Researcher: The target is SNARE-associated protein Snapin: MSLPIRCKMAVPVSPGRDVFAEGLLELLKPAVQQLDCHVHAVRESQVDLREHIDNLASELCKINEDQKVALDLDPYVKKLLNARRRVVLVNNILQNAQERLRRLNHSVAKETARRRAMLESGAHHSPTSPNK

The starting design is a 94-residue minibinder: MSEEERSEERELRRLIRELLRKVKENKALFAELLGAFKKLSALFDAFEAAEDDEDDDDDDDEDRKEREEARKDRRELFGTDYKKLREAFEEWVA

Where does it sit?

Modeller: Along Snapin's helices. The binder's first helix follows the target from Arg17 to around Leu60, while its second meets the stretch from Arg86 to Arg114. All structures and outcomes here are computed predictions, not assay measurements.

Researcher: What about threonine in place of Asn26 and methionine in place of Leu43, in the binder's first helix?

Modeller: The modelled interaction gets much weaker. Asn26 hydrogen-bonds to target Ser45 and Gln46 and touches Leu49, whereas threonine keeps only Ser45. Methionine retains target Leu27 and Leu28 and adds Ala31, so position 26 is the likelier culprit, though neither mutation is isolated.

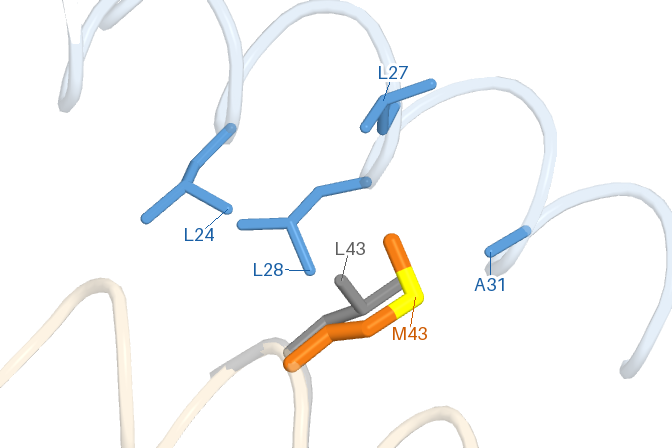
Methionine (orange) in place of Leu43 (gray), with target Leu27, Leu28 and Ala31 (blue). Only one of the repeated predictions is pictured each time, with dashes for its possible hydrogen bonds; only those that persist from model to model count as bonds in the text.

Researcher: Arginine in place of Lys22 and glutamine in place of Ala50, on the same helix?

Modeller: This mutant is level with the start by the score. Arginine preserves the salt bridge to target Asp48 and adds a hydrogen bond to His52. Glutamine only grazes target Phe20 and Ala21, where alanine fits snugly.

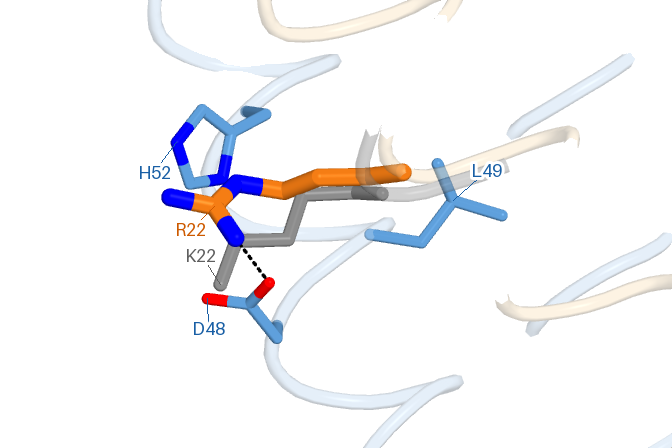
Arginine in place of Lys22, near target Asp48 and His52.

Researcher: Aspartate in place of Glu18, lysine in place of Phe37, arginine in place of Leu40 and valine in place of Ala49?

Modeller: Far inferior by the score, and the binder cannot be placed reliably. In the starting design, Phe37 and Leu40 both cover target Leu35, with Leu40 also against Ala31 and Val32. Burying two charges on that nonpolar surface is a plausible cause.

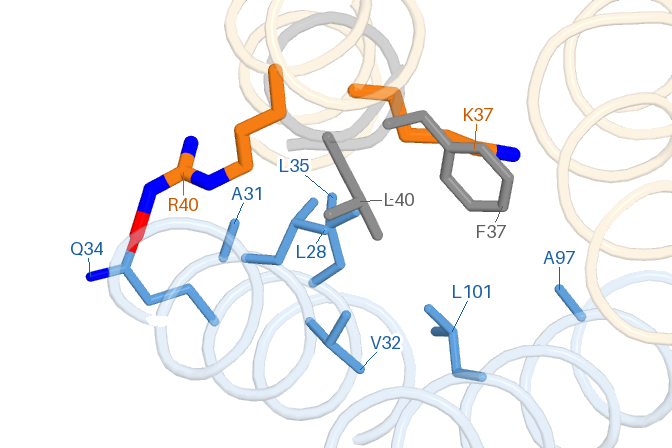
Arginine in place of Leu40 and lysine in place of Phe37, near target Ala31, Val32 and Leu35.

Researcher: Isoleucine in place of Phe44 and glycine in place of Ala49?

Modeller: The modelled interaction gets weaker. The phenylalanine ring spans target Leu28, Val32 and Val108, but the smaller isoleucine touches only Leu104. Glycine, which tends to loosen helices, loses a backbone hydrogen bond to target Arg17.

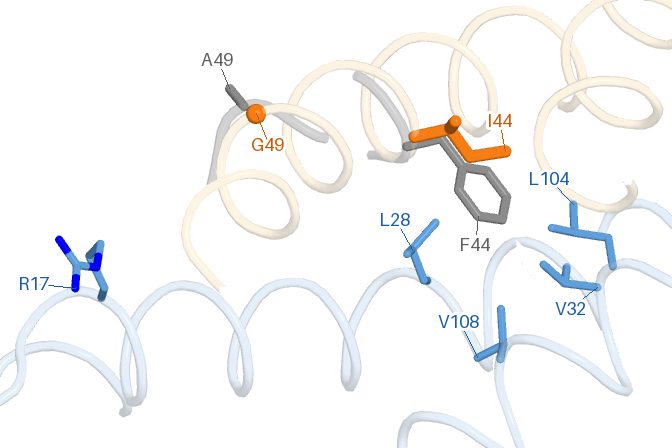
Isoleucine in place of Phe44 and glycine in place of Ala49, with target Arg17, Leu28, Val32, Leu104 and Val108.

Researcher: Alanine in place of Glu18, methionine in place of Lys22, tyrosine in place of Leu33 and, in the loop, tyrosine in place of Asp55?

Modeller: By the score, it is far inferior. Methionine cannot form the salt bridge to target Asp48. Tyr33 trades target Val42 for Leu35, and the binder's Phe30 and Lys84 lose target Val90 and Ile93. The bulky ring may push the helices apart, outweighing Tyr55's new hydrogen bond to target Glu111.

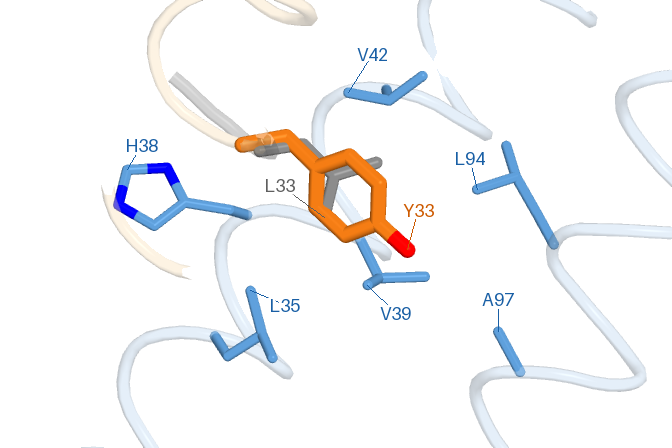
Tyrosine in place of Leu33, among target Leu35, His38, Val39 and Val42.

Researcher: Glutamine in place of Leu29, valine in place of Glu32, and on the second helix glutamine in place of Arg67 and valine in place of Lys84?

Modeller: That weakens the modelled interaction. Val32 settles against target His38, Val84 keeps Ile93, and Gln67 removes a like charge near Arg114. However, Gln29 only brushes target Ala41, and packing is lost elsewhere on Leu49, His38 and Arg100, which may matter more.

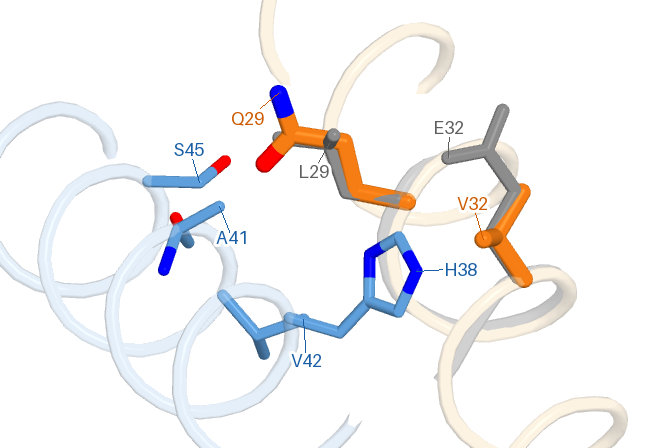
Glutamine in place of Leu29 and valine in place of Glu32, beside target His38 and Ala41.

Researcher: Leucine in place of Phe30 and asparagine in place of Leu85, one on each helix?

Modeller: The modelled interaction becomes much weaker. Leu30 no longer reaches target Val90, and polar Asn85 keeps Ile93 but loses Leu94. Both changes withdraw cover from one hydrophobic patch, which probably needs it.

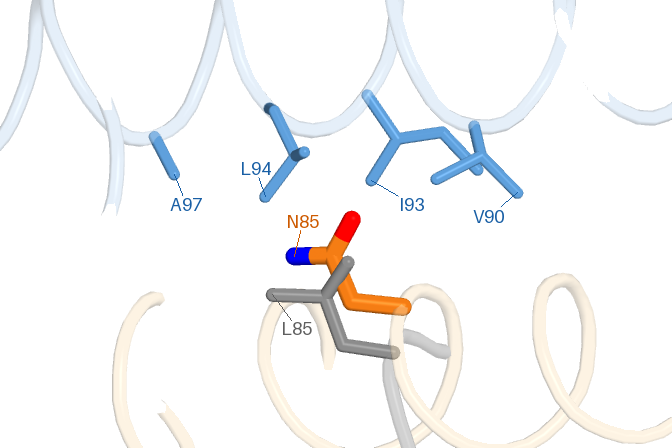
Asparagine in place of Leu85, facing target Ile93 and Leu94.

Researcher: Glutamine in place of Glu76 on the second helix, and isoleucine in place of Ala94 at the binder's end?

Modeller: Far superior by the score, so this becomes the running best. The contacts hardly explain it. Glutamine rests on target Arg100 as glutamate does, and neither residue at 94 has a steady contact in this comparison. Target Arg86 gains a salt bridge with the binder's Glu91 but loses its Trp92.

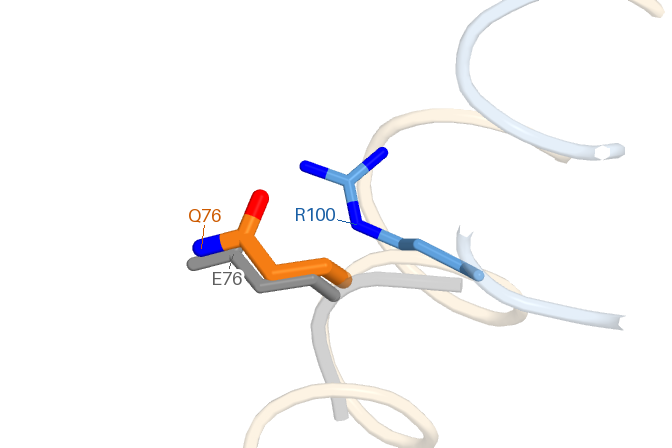
Glutamine in place of Glu76, against target Arg100.

Researcher: On that background, alanine in place of Lys22, serine in place of Val23, alanine in place of Asp53 and glutamate in place of Ala88?

Modeller: The modelled interaction gets stronger, and all four join the running best. Ala22 gives up the salt bridge to target Asp48 but nestles against Leu49 and His52, while Ser23 stays peripheral. Ala53 swaps a salt bridge with target Arg17 for a backbone hydrogen bond. Glu88 pairs with target Arg86 and lies on Val90. No single mutation can take the credit.

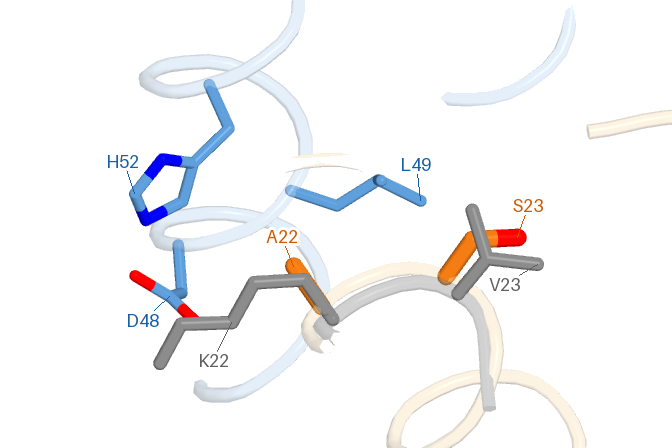
Alanine in place of Lys22 and serine in place of Val23, near target Asp48, Leu49 and His52.

Researcher: Leucine in place of Ala22 and tryptophan in place of Asp81?

Modeller: This is far inferior to the running best by the score. Leucine loses target Leu49. Tryptophan lies across target Ile93, Asn96 and Arg100 but sacrifices the salt bridge to that arginine, which extra surface may not repay.

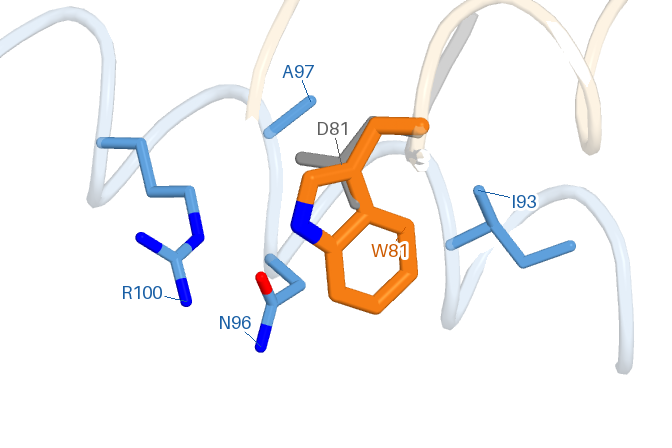
Tryptophan in place of Asp81, over target Ile93, Asn96 and Arg100.

Researcher: Leucine in place of Ala46 and isoleucine in place of Ala50, late in the first helix?

Modeller: The modelled interaction is essentially unchanged. Leu46 still meets target Leu24, and Ile50 adds Arg17 to Phe20 and Ala21. This end seems to accept bulk without rewarding it.

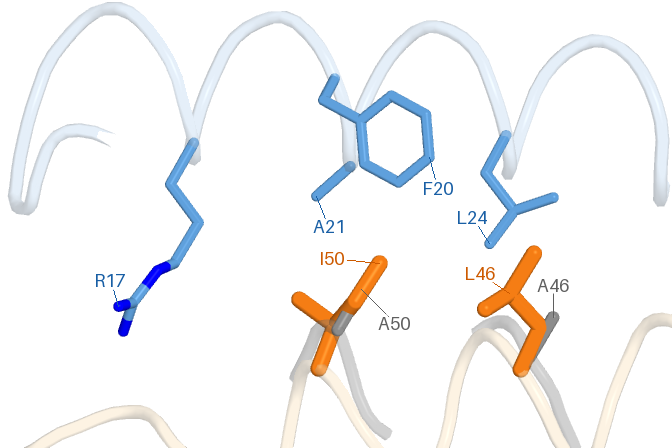
Isoleucine in place of Ala50 and leucine in place of Ala46, along target Phe20, Ala21 and Leu24.

Researcher: Tryptophan in place of Phe37 and glutamate in place of Leu77?

Modeller: Inferior by the score. Tryptophan keeps target Leu35 and adds Ala97. Glutamate gains a salt bridge to target Arg100 but abandons Ala97 and Leu101, and the binder's Phe44 slips off Val32 and Val108. The lost hydrophobic packing probably outweighs the charge pair.

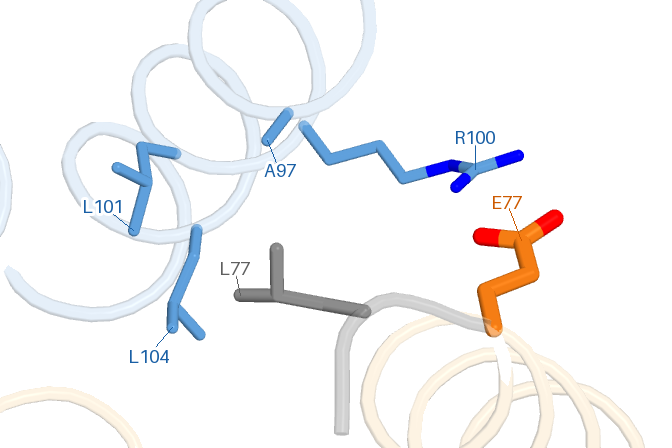
Glutamate in place of Leu77, near target Ala97, Arg100 and Leu101.

Researcher: Aspartate in place of Glu11 and valine in place of Glu66, early in each helix?

Modeller: The mutant roughly ties with the running best by the score. Glu11 only skims target Glu59, so aspartate loses little. Valine drops the salt bridge to target Lys110, suggesting that this pair is dispensable.

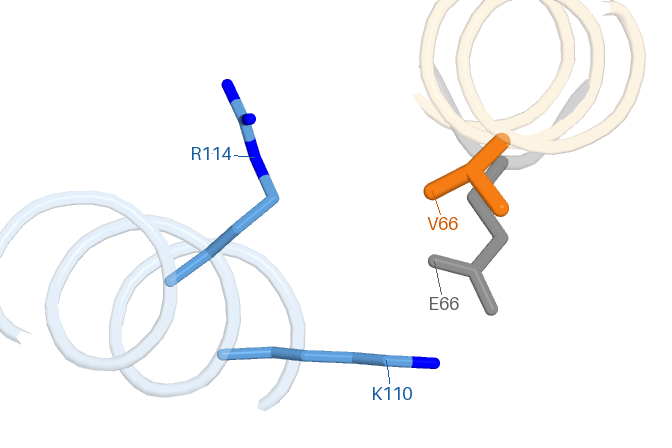
Valine in place of Glu66, near target Lys110 and Arg114.

Researcher: Leucine in place of Glu18 and tryptophan in place of Phe44?

Modeller: The modelled interaction holds steady. Leucine stays against target His52, and tryptophan covers the same Leu28, Val32, Leu104 and Val108 as phenylalanine now does. Given the isoleucine mutant, position 44 seems to want a large ring.

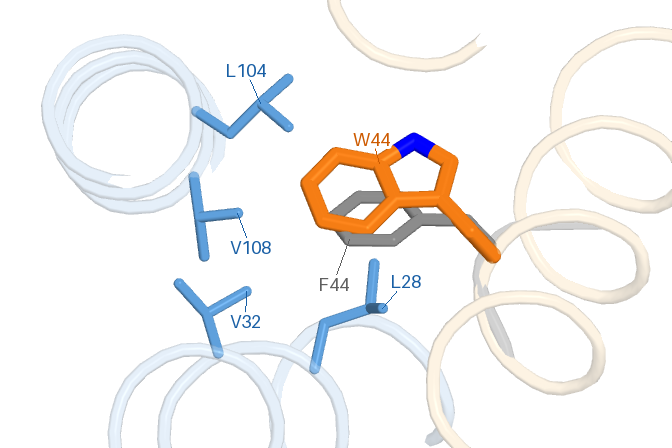
Tryptophan in place of Phe44, among target Leu28, Val32, Leu104 and Val108.

Researcher: Glutamate in place of Ile16, methionine in place of Glu54, glycine in place of Arg74 and valine in place of Glu88?

Modeller: About equal by the score. Glu16 loosens from target Leu56, Gly74 leaves Leu104, and Val88 keeps Val90 without the Arg86 salt bridge. Met54 rests on target Asp18 and Arg115, removing both a repulsion and a salt bridge. The contacts don't show why so many losses cost so little.

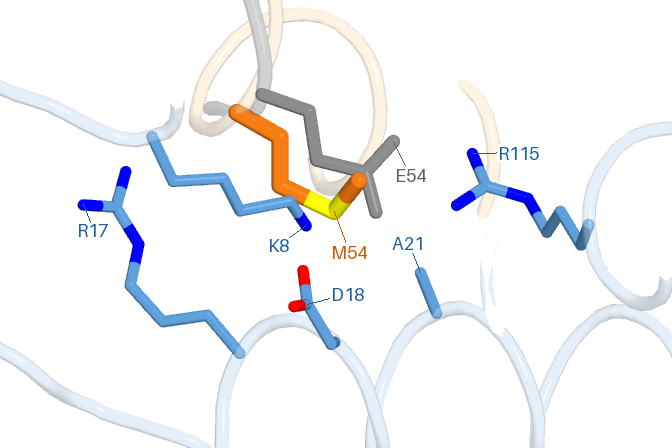
Methionine in place of Glu54, near target Asp18 and Arg115.

Researcher: Proline in place of Glu8, lysine in place of Leu29, leucine in place of Ala46 and alanine in place of Asp56?

Modeller: The modelled interaction is much as before. Binder positions 8 and 56 make no lasting contact, and Leu46 keeps target Leu24. Lysine still meets target Ala41, presumably with its hydrocarbon stem.

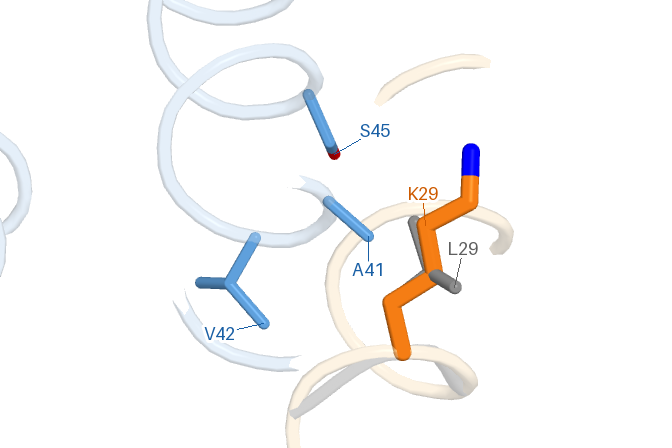
Lysine in place of Leu29, beside target Ala41.

Researcher: Leucine in place of Glu18, tryptophan in place of Ala22, tyrosine in place of Leu29 and tyrosine in place of Arg67?

Modeller: The modelled interaction gets weaker. Trp22 hydrogen-bonds to target His52 but loses Leu49, Tyr29 moves from Ala41 to Ser45, and Tyr67 finds no partner. Leu18 is tolerated in an earlier mutant, so the rings at 22 and 29 are likelier causes.

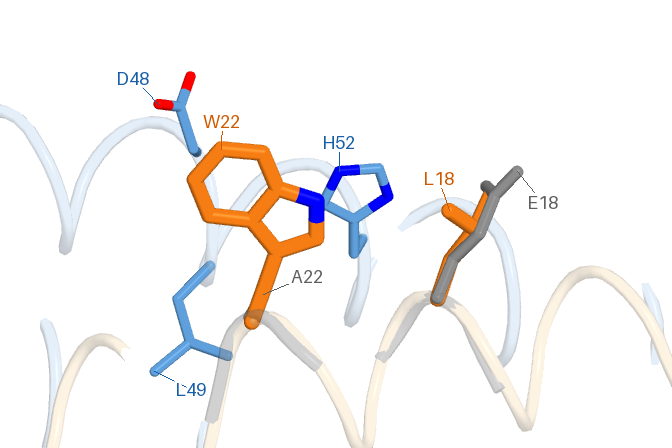
Tryptophan in place of Ala22 and leucine in place of Glu18, near target Asp48, Leu49 and His52.

Researcher: Tyrosine in place of Asp73 and serine in place of Glu88?

Modeller: Far inferior by the score, and the binder shifts position. Asp73's salt bridges to target Arg100 and Arg103 vanish, with tyrosine landing on distant Glu59. Serine loses target Arg86 and Val90. Since valine at 88 is tolerated without the Arg86 pair, Asp73 may be the more important anchor.

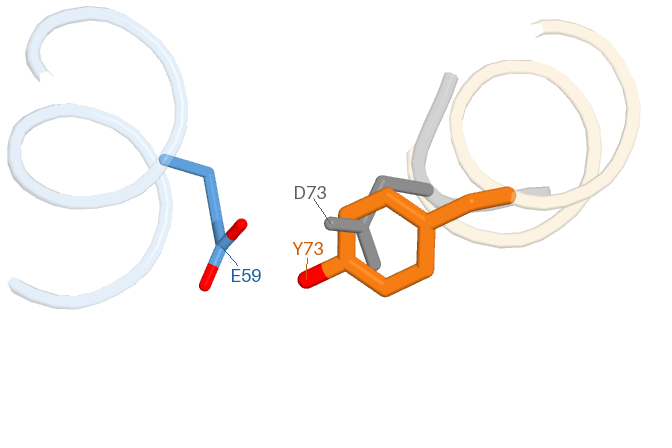
Tyrosine in place of Asp73 near target Glu59, with the old binder laid onto the new pose.

Researcher: Which design is best overall?

Modeller: The one carrying Ala22, Ser23, Ala53, Gln76, Glu88 and Ile94. It is far superior to the start by the score, with a confidently predicted interface: MSEEERSEERELRRLIRELLRASKENKALFAELLGAFKKLSALFDAFEAAEDAEDDDDDDDEDRKEREEARKDRRQLFGTDYKKLREEFEEWVI

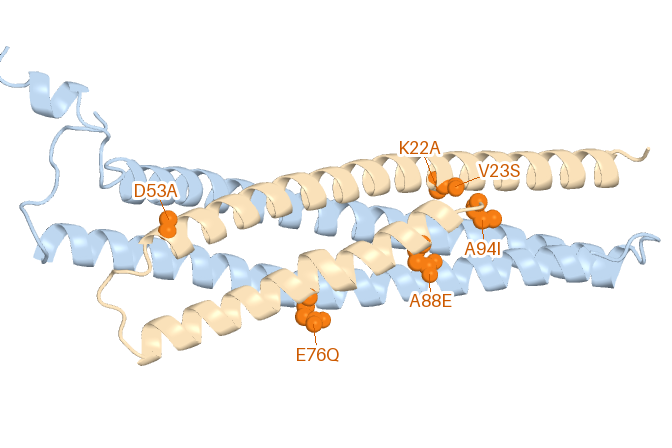
The whole final complex, with the target pale blue, the binder pale orange and side chains that differ from the start as orange spheres.

Researcher: What does this target want from a binder?

Modeller: The predictions favor continuous hydrophobic cover, though every mutant combines changes, so individual roles are inferred. On the binder, that means Leu33, Phe37 and Leu40 along target Ala31 to Val42, a large aromatic at 44, and Phe30, Leu77 and Leu85 along target Val90 to Leu101. They also favor Asn26 at target Ser45, and aspartates at 73 and 81 facing target Arg100 and Arg103. Gln76 with Ile94, and Ala22 with its companion mutations, are worth keeping as sets. Binder positions 46, 50 and 66 appear flexible. Avoid charges in the hydrophobic core, smaller or polar replacements there, and bulky rings at 22, 29, 33, 73 or 81.